# A nanobody against a DUF6881 protein, one mutation at a time

Our target was a bacterial DUF6881 domain-containing protein.

Target sequence: MSRRTYIMVDHVHCHGDMPVRICSELDENRYELRKVEVFRDGSIGYAYDDIEAGPTGLGKLPVPPLEEIAQDPYEIFFPKEITQEEFEQIWKEIVEGAR

Starting nanobody sequence: QVQLQESGGGLVQAGGSLRLSCTTSGFISSVRFISWFRQAPGEEREFVGAILFLFLGVDYADSVKGRFTISRDNAKNTFYLQMNSLKTEDTAVYYCAAGSTDRYDRVESAKYWGQGTQVTVSS

Folding the sequences together gives this model.
Amino acid sequence: MSRRTYIMVDHVHCHGDMPVRICSELDENRYELRKVEVFRDGSIGYAYDDIEAGPTGLGKLPVPPLEEIAQDPYEIFFPKEITQEEFEQIWKEIVEGAR
Amino acid sequence: QVQLQESGGGLVQAGGSLRLSCTTSGFISSVRFISWFRQAPGEEREFVGAILFLFLGVDYADSVKGRFTISRDNAKNTFYLQMNSLKTEDTAVYYCAAGSTDRYDRVESAKYWGQGTQVTVSS
Repeated sequence: MSRRTYIMVDHVHCHGDMPVRICSELDENRYELRKVEVFRDGSIGYAYDDIEAGPTGLGKLPVPPLEEIAQDPYEIFFPKEITQEEFEQIWKEIVEGAR
Repeated sequence: QVQLQESGGGLVQAGGSLRLSCTTSGFISSVRFISWFRQAPGEEREFVGAILFLFLGVDYADSVKGRFTISRDNAKNTFYLQMNSLKTEDTAVYYCAAGSTDRYDRVESAKYWGQGTQVTVSS
């Protein structure tokens, strides 16, 4: 059965046009299926299928393992795996509520 | 604010190699990607390859996969496009570009552009 992975990555920086939090649903090969980005001023972007809101789009490459994200030599990331329930709650509150 | 400047273009025979540089300045941490695009006379700019800053890897256009490699030298704030096994079809002005979205392969997503460097591949 295809398995999905749900992740949340916090990114520590001071820039307004970069997300501070990225929440993603990944397929079994770690390609992005749904993504929500939260920016420093509280604004959001999201993407799924061919839909893009704000600056946010689905990447065309697999997302690396969380350990590699955490060990990024240039950026401060705090990645974690989250449950499907946690992701669906975020999706409902941010994407469905933002409409 | 990000500024980009390409260098390293020139004349090279088919089958040869050339390395382009993209020197960056300003708040490079405020962009998500550095991409290379190229434009042959009479054509639109086309995607060549990109290096992504937000845990996305390196991507290449199918036409250059296995021949071109993108790398980063943080000590010099420089990104490189190593071009091997060059073909006459690779003749173009090469541009580095940067932007703040995940849509690294779209010209309209790039906010910052270099001035371009000419690569001419002769047979």

Every structure and every verdict on binding here was predicted by computer, and none was measured.

## The CDR2 loop

We began with Phe53Trp in the binder's CDR2, numbering straight along each chain. The phenylalanine only grazed the target's Asp72 and Glu75. The predicted outcome for binding was essentially no change, so the starting design remained the template, our name for the best design so far.

The tryptophan brushed the target's Met18, Glu75 and Phe77, while a hydrogen bond from binder Asn74, in the framework, to target Tyr74 disappeared. The larger ring apparently found nowhere to bury its extra surface.

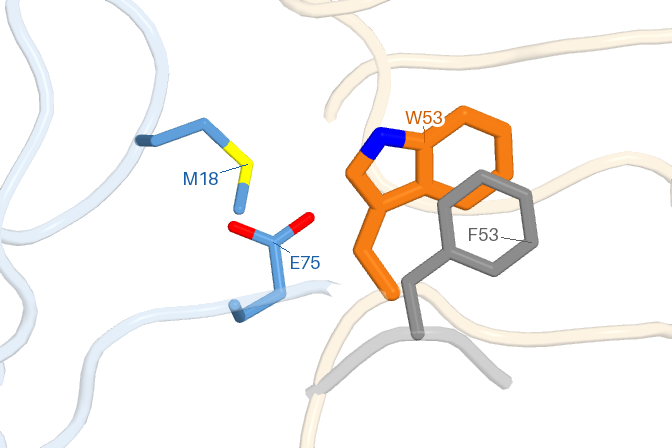
Phe53Trp, with the old side chain in gray, the new one in orange, and the target's Met18 and Glu75 in blue. Dashes in these pictures mark polar contacts in a single prediction; only those that persist from model to model count as bonds in the text.

The next step was Phe55Glu, in the same loop. This ring rested against the target's Val9, Val63, Pro64, Ile69 and Phe77. With glutamate introduced, binding was expected to weaken, and we kept the template.

The complex could not be modelled reliably, so we had no new contacts to inspect. But the old neighbors were all nonpolar, and the likely problem was the cost of pulling a charge out of water to sit among them.

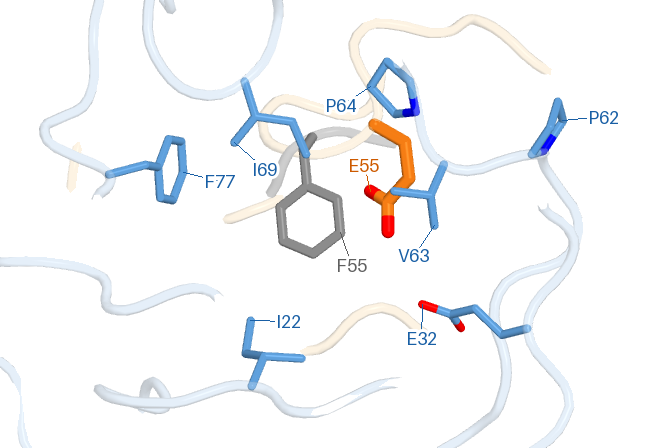
Phe55Glu, shown with target residues including Val63, Pro64, Ile69 and Phe77.

## Across the three loops

Over in CDR3 came Arg103Leu. The arginine lay against target Glu52, formed a salt bridge with it, and hydrogen-bonded to the backbone of target Pro55. After the mutation, the binder was predicted to hold on about as tightly as the template, which stayed in place.

Leucine only skimmed the target's Glu52 and Gly57, and at target Tyr74, binder Lys76 took over from Asn74 as a packing partner. The arginine's polar bonds seemed to be worth little overall, perhaps because water competed for the same partners.

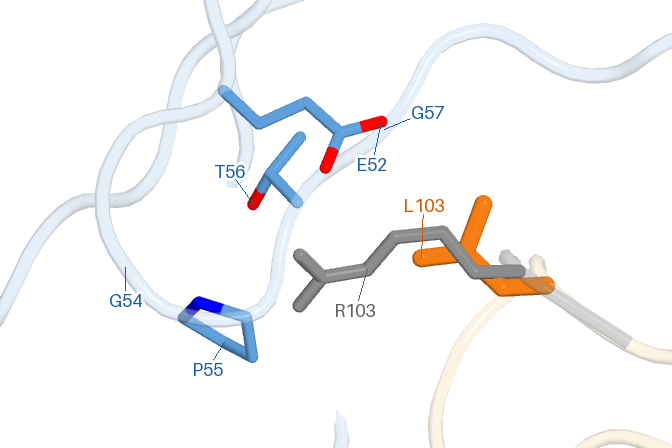
Arg103Leu beside the target's Glu52, Pro55 and Gly57.

Ser100Gly, also in CDR3, removed a side chain that had only glancing contact with target Asp17. Relative to the template, it seemed to leave modelled complex formation unaffected, and it was not kept.

Glycine lightly touched target Pro55. Binder Asp102 gained a hydrogen bond to the backbone of target Gly57, while binder Asn74 lost its bond to target Tyr74. The serine had probably been contributing little.

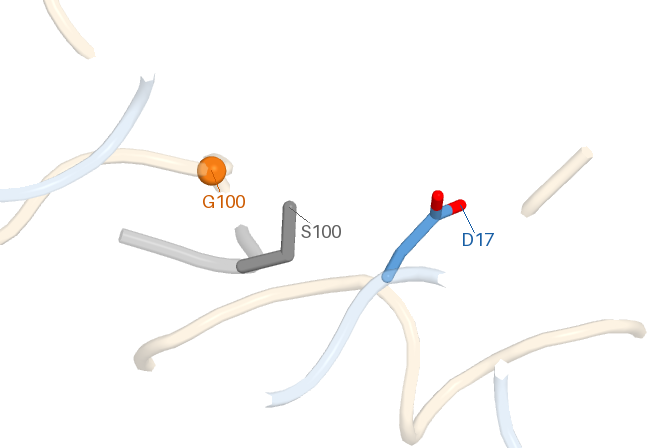
Ser100Gly near the target's Asp17.

Then came Arg32Met in CDR1. This arginine leaned on the target's Met18 and Pro19 and formed a salt bridge with Glu37, but also sat near the target's positively charged Lys35. The mutation left an about equally good binder in the prediction, and the template stood.

Methionine kept the packing against Met18 and Pro19. New hydrogen bonds joined the backbone of binder Ser29 to target His15, and binder Ser100 to target Asp17. Plausibly, a slender, flexible chain did the packing either way, and losing an attraction was offset by losing a repulsion.

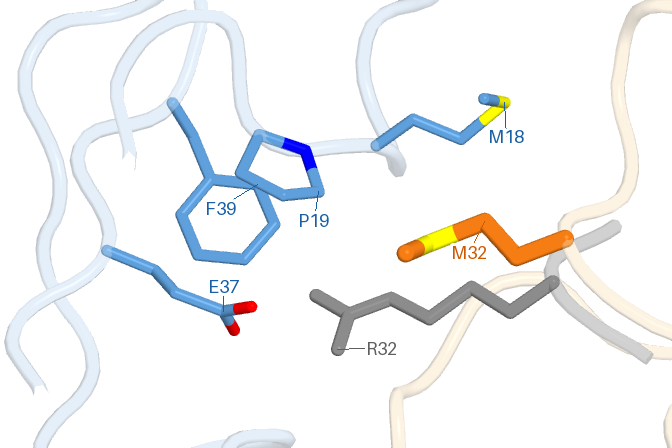
Arg32Met with the target's Met18, Pro19, Glu37 and Phe39.

Phe55Asp took us back to the CDR2 ring that sat among the target's Val9, Val63, Pro64, Ile69 and Phe77. The computed outcome for binding was a steep decline, and the mutation was dropped.

As with glutamate, no trustworthy arrangement of the complex emerged. Both acids gave up the ring and brought a charge to a greasy surface. Aspartate may have fared worse because its shorter chain left less freedom to turn that charge toward water.

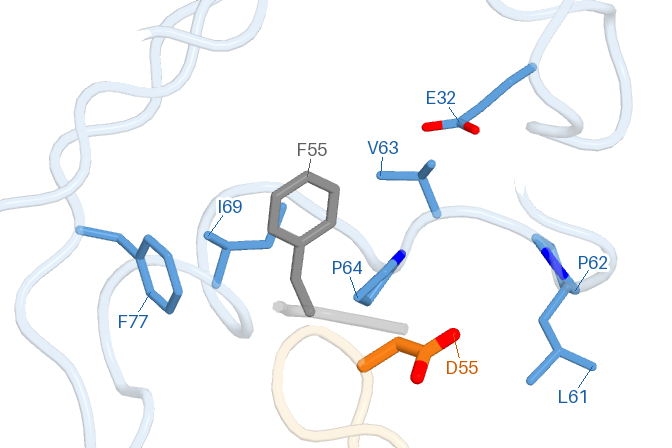
Phe55Asp, shown with target residues including Val63, Pro64, Ile69 and Phe77.

## CDR3 and CDR1

With Arg103Lys, we revisited the arginine that engaged the target's Glu52 and the backbone of Pro55. With lysine introduced, binding was expected to stay about the same, so the template did not change.

Lysine preserved the packing and salt bridge at Glu52 but not the backbone bond, and binder Asn74 again lost its hydrogen bond. Since arginine, lysine and leucine fared alike, positive charge did not appear to be decisive here.

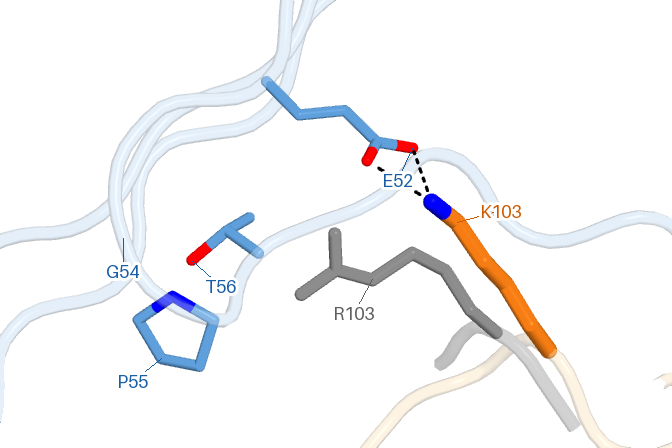
Arg103Lys alongside the target's Glu52, Gly54, Pro55 and Thr56.

Arg106Trp replaced another CDR3 arginine that formed a salt bridge with target Glu52. Afterward, the modelled binder gripped about as tightly as the template, and we moved on without the mutation.

The tryptophan settled against the target's Lys60 and Leu61, and binder Leu52 also reached Leu61. However, the binder gave up Asp105's salt bridge to target Lys60, Thr101's packing against target Pro55, and Asn74's hydrogen bond. The gains and losses seemed to cancel.

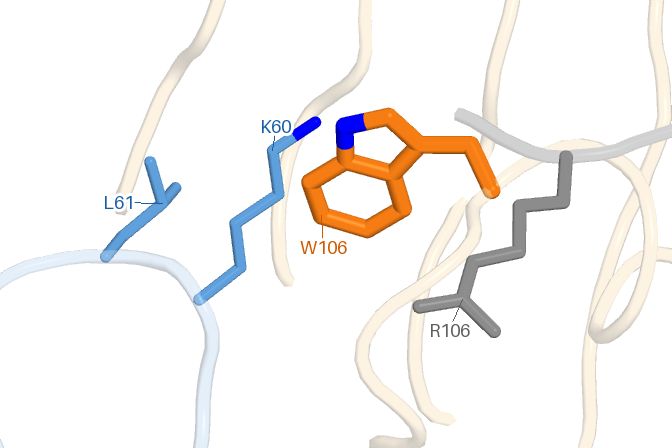
Arg106Trp with the target's Lys60 and Leu61, the old binder superimposed on the new pose.

In CDR1, Val31Ile lengthened a side chain that just reached target Met18. Compared with the template, predicted complex formation seemed unaffected, so valine stayed.

Isoleucine's contact with Met18 was similarly faint, and binder Thr101 no longer rested on target Pro55. The position was probably too peripheral for an extra carbon to matter.

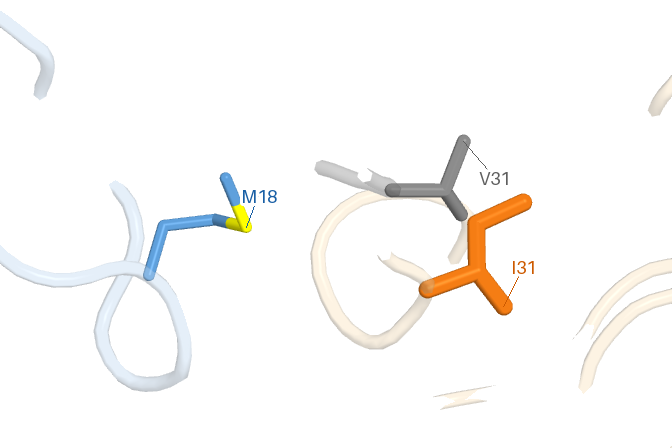
Val31Ile next to the target's Met18.

Next was Lys111Arg, where the CDR3 lysine made a salt bridge with target Asp17. This left a binder computed to be about as good as the template, which we retained.

Arginine found no lasting partner on the target, and the hydrogen bond from binder Asn74 vanished once more. That suggested neither link carried much weight.

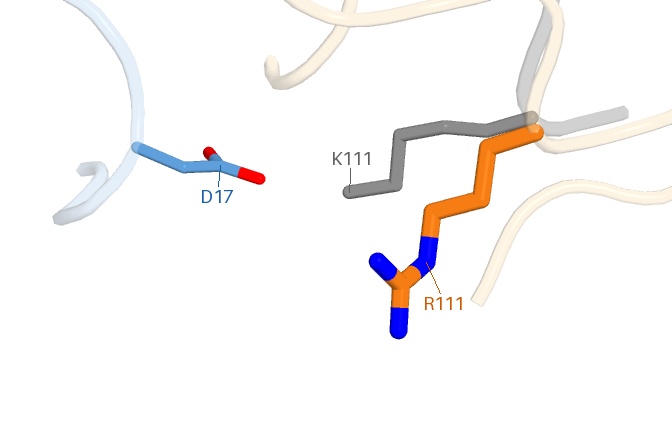
Lys111Arg shown with the target's Asp17.

The following step was Arg103His, again replacing the arginine that paired with target Glu52 and bonded to the backbone of target Pro55. The predicted outcome for binding was an improvement, and this variant became the template.

Histidine hydrogen-bonded to Glu52. Binder Asp102 gained a bond to the backbone of target Gly57, while binder Arg106 lost its salt bridge to Glu52. A compact polar ring may have suited this spot, offering a bond that leucine could not, with less flexibility to surrender than arginine or lysine. The Asp102 bond alone was a doubtful explanation, since Ser100Gly had produced it without benefit.

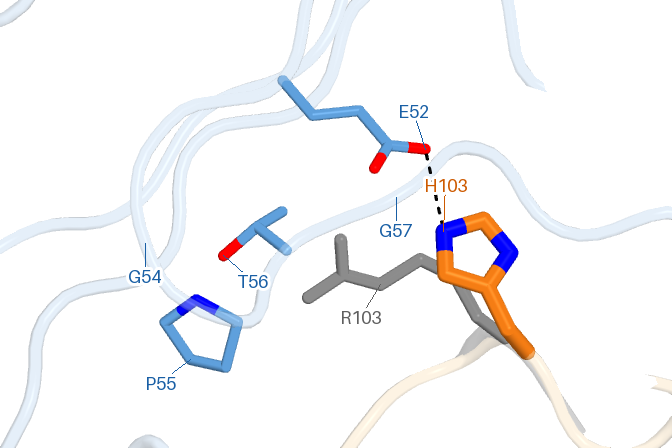
Arg103His with the target's Glu52, Pro55 and Gly57.

## Around the target's Phe77, Pro55, Leu61 and Met18

On the template now carrying His103 came Phe55Tyr, at the ring contacting the target's Val9, Val63, Pro64, Ile69 and Phe77. With tyrosine introduced, binding was expected to improve greatly, and the mutation was carried forward.

Tyrosine kept the same partners, and a backbone-to-backbone hydrogen bond appeared between binder Asp102 and target Pro55. Keeping an uncharged aromatic ring probably set tyrosine apart from the acids. Its large advantage over phenylalanine was not explained by its own contacts, which showed no bond for the added hydroxyl.

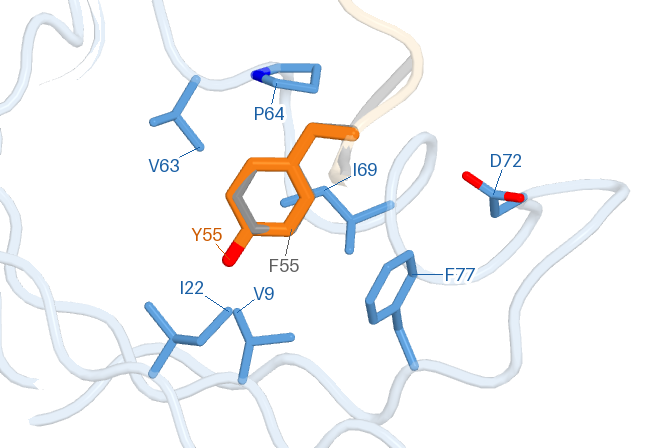
Phe55Tyr among the target's Val9, Ile22, Val63, Pro64, Ile69, Asp72 and Phe77.

Thr101Tyr changed the CDR3 threonine that rested on target Pro55. After this mutation, the binder was predicted to hold on more loosely than the template, so threonine stayed.

Tyrosine lay against Pro55 too, so the contacts offered no clear cause. Perhaps the small, branched threonine supported the loop's shape better than a bulky ring that gained no new partner.

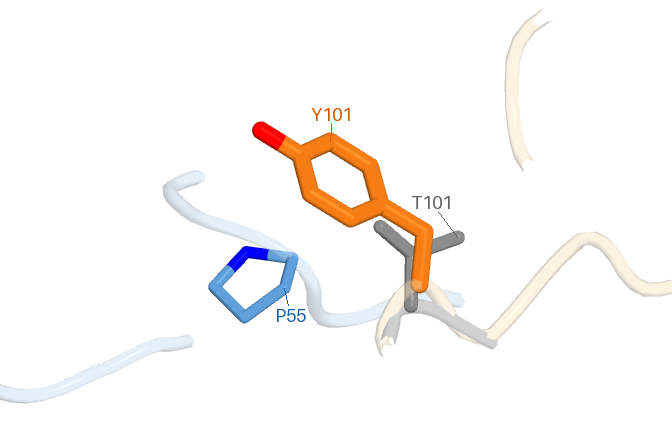
Thr101Tyr beside the target's Pro55.

Back in CDR2, Leu54Tyr replaced a leucine that nestled against the target's Ile22 and Phe77. Relative to the template, it seemed to strongly disfavor complex formation in the model, and it was set aside.

Tyrosine retained Phe77 but lost Ile22. A long, rigid ring with a polar tip probably fitted this nonpolar spot less well than leucine. Notice that the same amino acid had opposite effects at adjacent binder positions, 54 and 55.

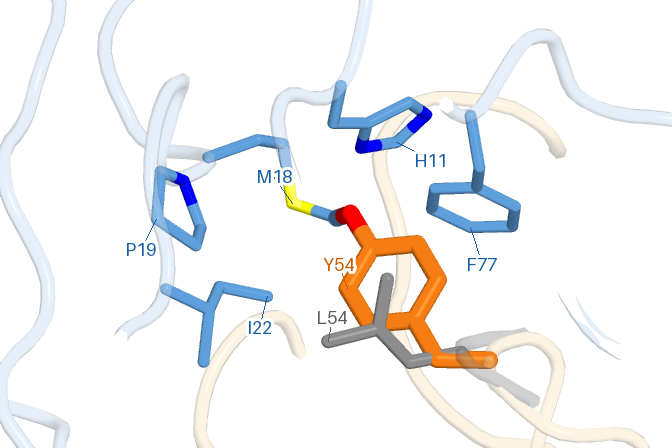
Leu54Tyr with the target's His11, Met18, Pro19, Ile22 and Phe77.

Further along CDR2 was Val58Phe, where the valine made only slight contact with target Leu61. The mutation left a stronger predicted binder, and Phe58 joined Tyr55 and His103 in the template.

Phenylalanine also only grazed Leu61. Meanwhile, binder Leu56 lost its packing against target Tyr74, and binder Asp102 lost its backbone bond to target Pro55. These contacts did not account for the gain; an effect on the loop's own shape was one possibility.

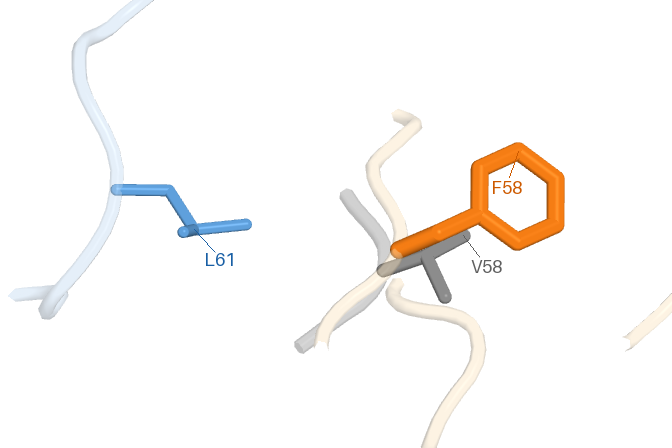
Val58Phe near the target's Leu61.

Arg32Phe returned us to the CDR1 arginine, which in this template lay on target Met18 and paired with target Glu37, close to Lys35. The computed outcome for binding was a large decline, and arginine was retained.

Phenylalanine scarcely reached Met18. The effects spread to CDR2, where binder Leu54 lost its packing with the target's Met18 and Pro19, and binder Tyr55 with target Phe77. Methionine had been tolerated here, although on an earlier template, so the missing charge was unlikely to be the whole story. More likely, the broad, stiff ring disturbed the neighboring loop's fit.

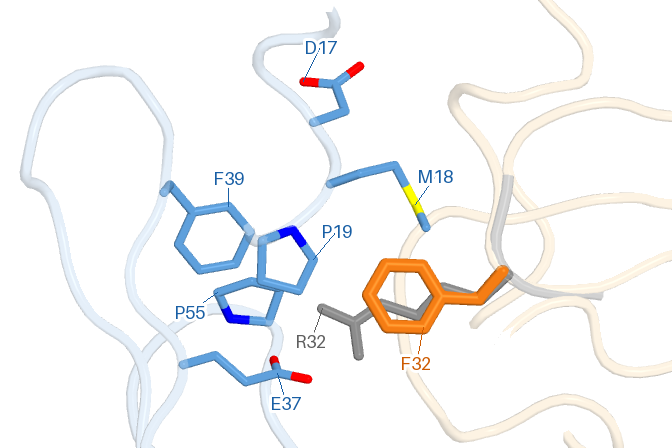
Arg32Phe with target residues including Met18, Pro19, Glu37 and Phe39.

## The whole interface

The best design of the series carried Phe55Tyr, Val58Phe and Arg103His, and was predicted to bind far better than the start, with a confidently modelled interface.

Final nanobody sequence: QVQLQESGGGLVQAGGSLRLSCTTSGFISSVRFISWFRQAPGEEREFVGAILFLYLGFDYADSVKGRFTISRDNAKNTFYLQMNSLKTEDTAVYYCAAGSTDHYDRVESAKYWGQGTQVTVSS

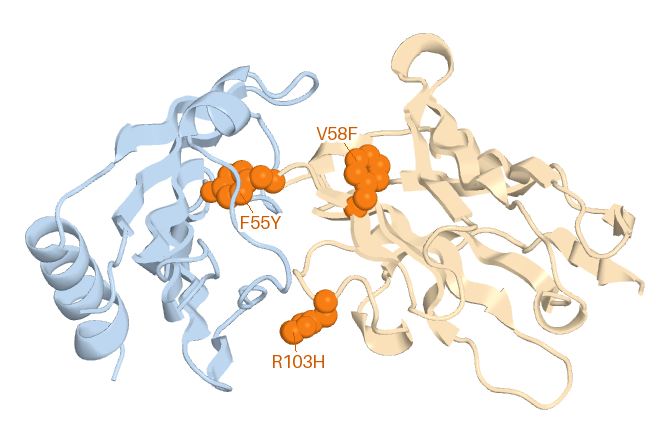
The final complex, with the target in pale blue, the binder in pale orange, and side chains that differ from the start as orange spheres.

So what did this target want? Above all, the predictions favored a well-fitted, largely hydrophobic CDR2. That meant an aromatic ring at binder position 55, with tyrosine the best tried, against the target's Val9, Val63, Pro64, Ile69 and Phe77. It also meant leucine at 54, against the target's Met18, Pro19, Ile22 and Phe77, and, for less clear reasons, phenylalanine at 58.

Around that core, they favored a slender, flexible side chain at binder position 32 beside target Met18, the small threonine at 101 against target Pro55, and histidine at 103 to hydrogen-bond with target Glu52. Several salt bridges could be given up individually at little predicted cost. What the predictions advised against was an acid at binder position 55, or a bulky aromatic ring in place of the leaner side chains at 32, 54 and 101.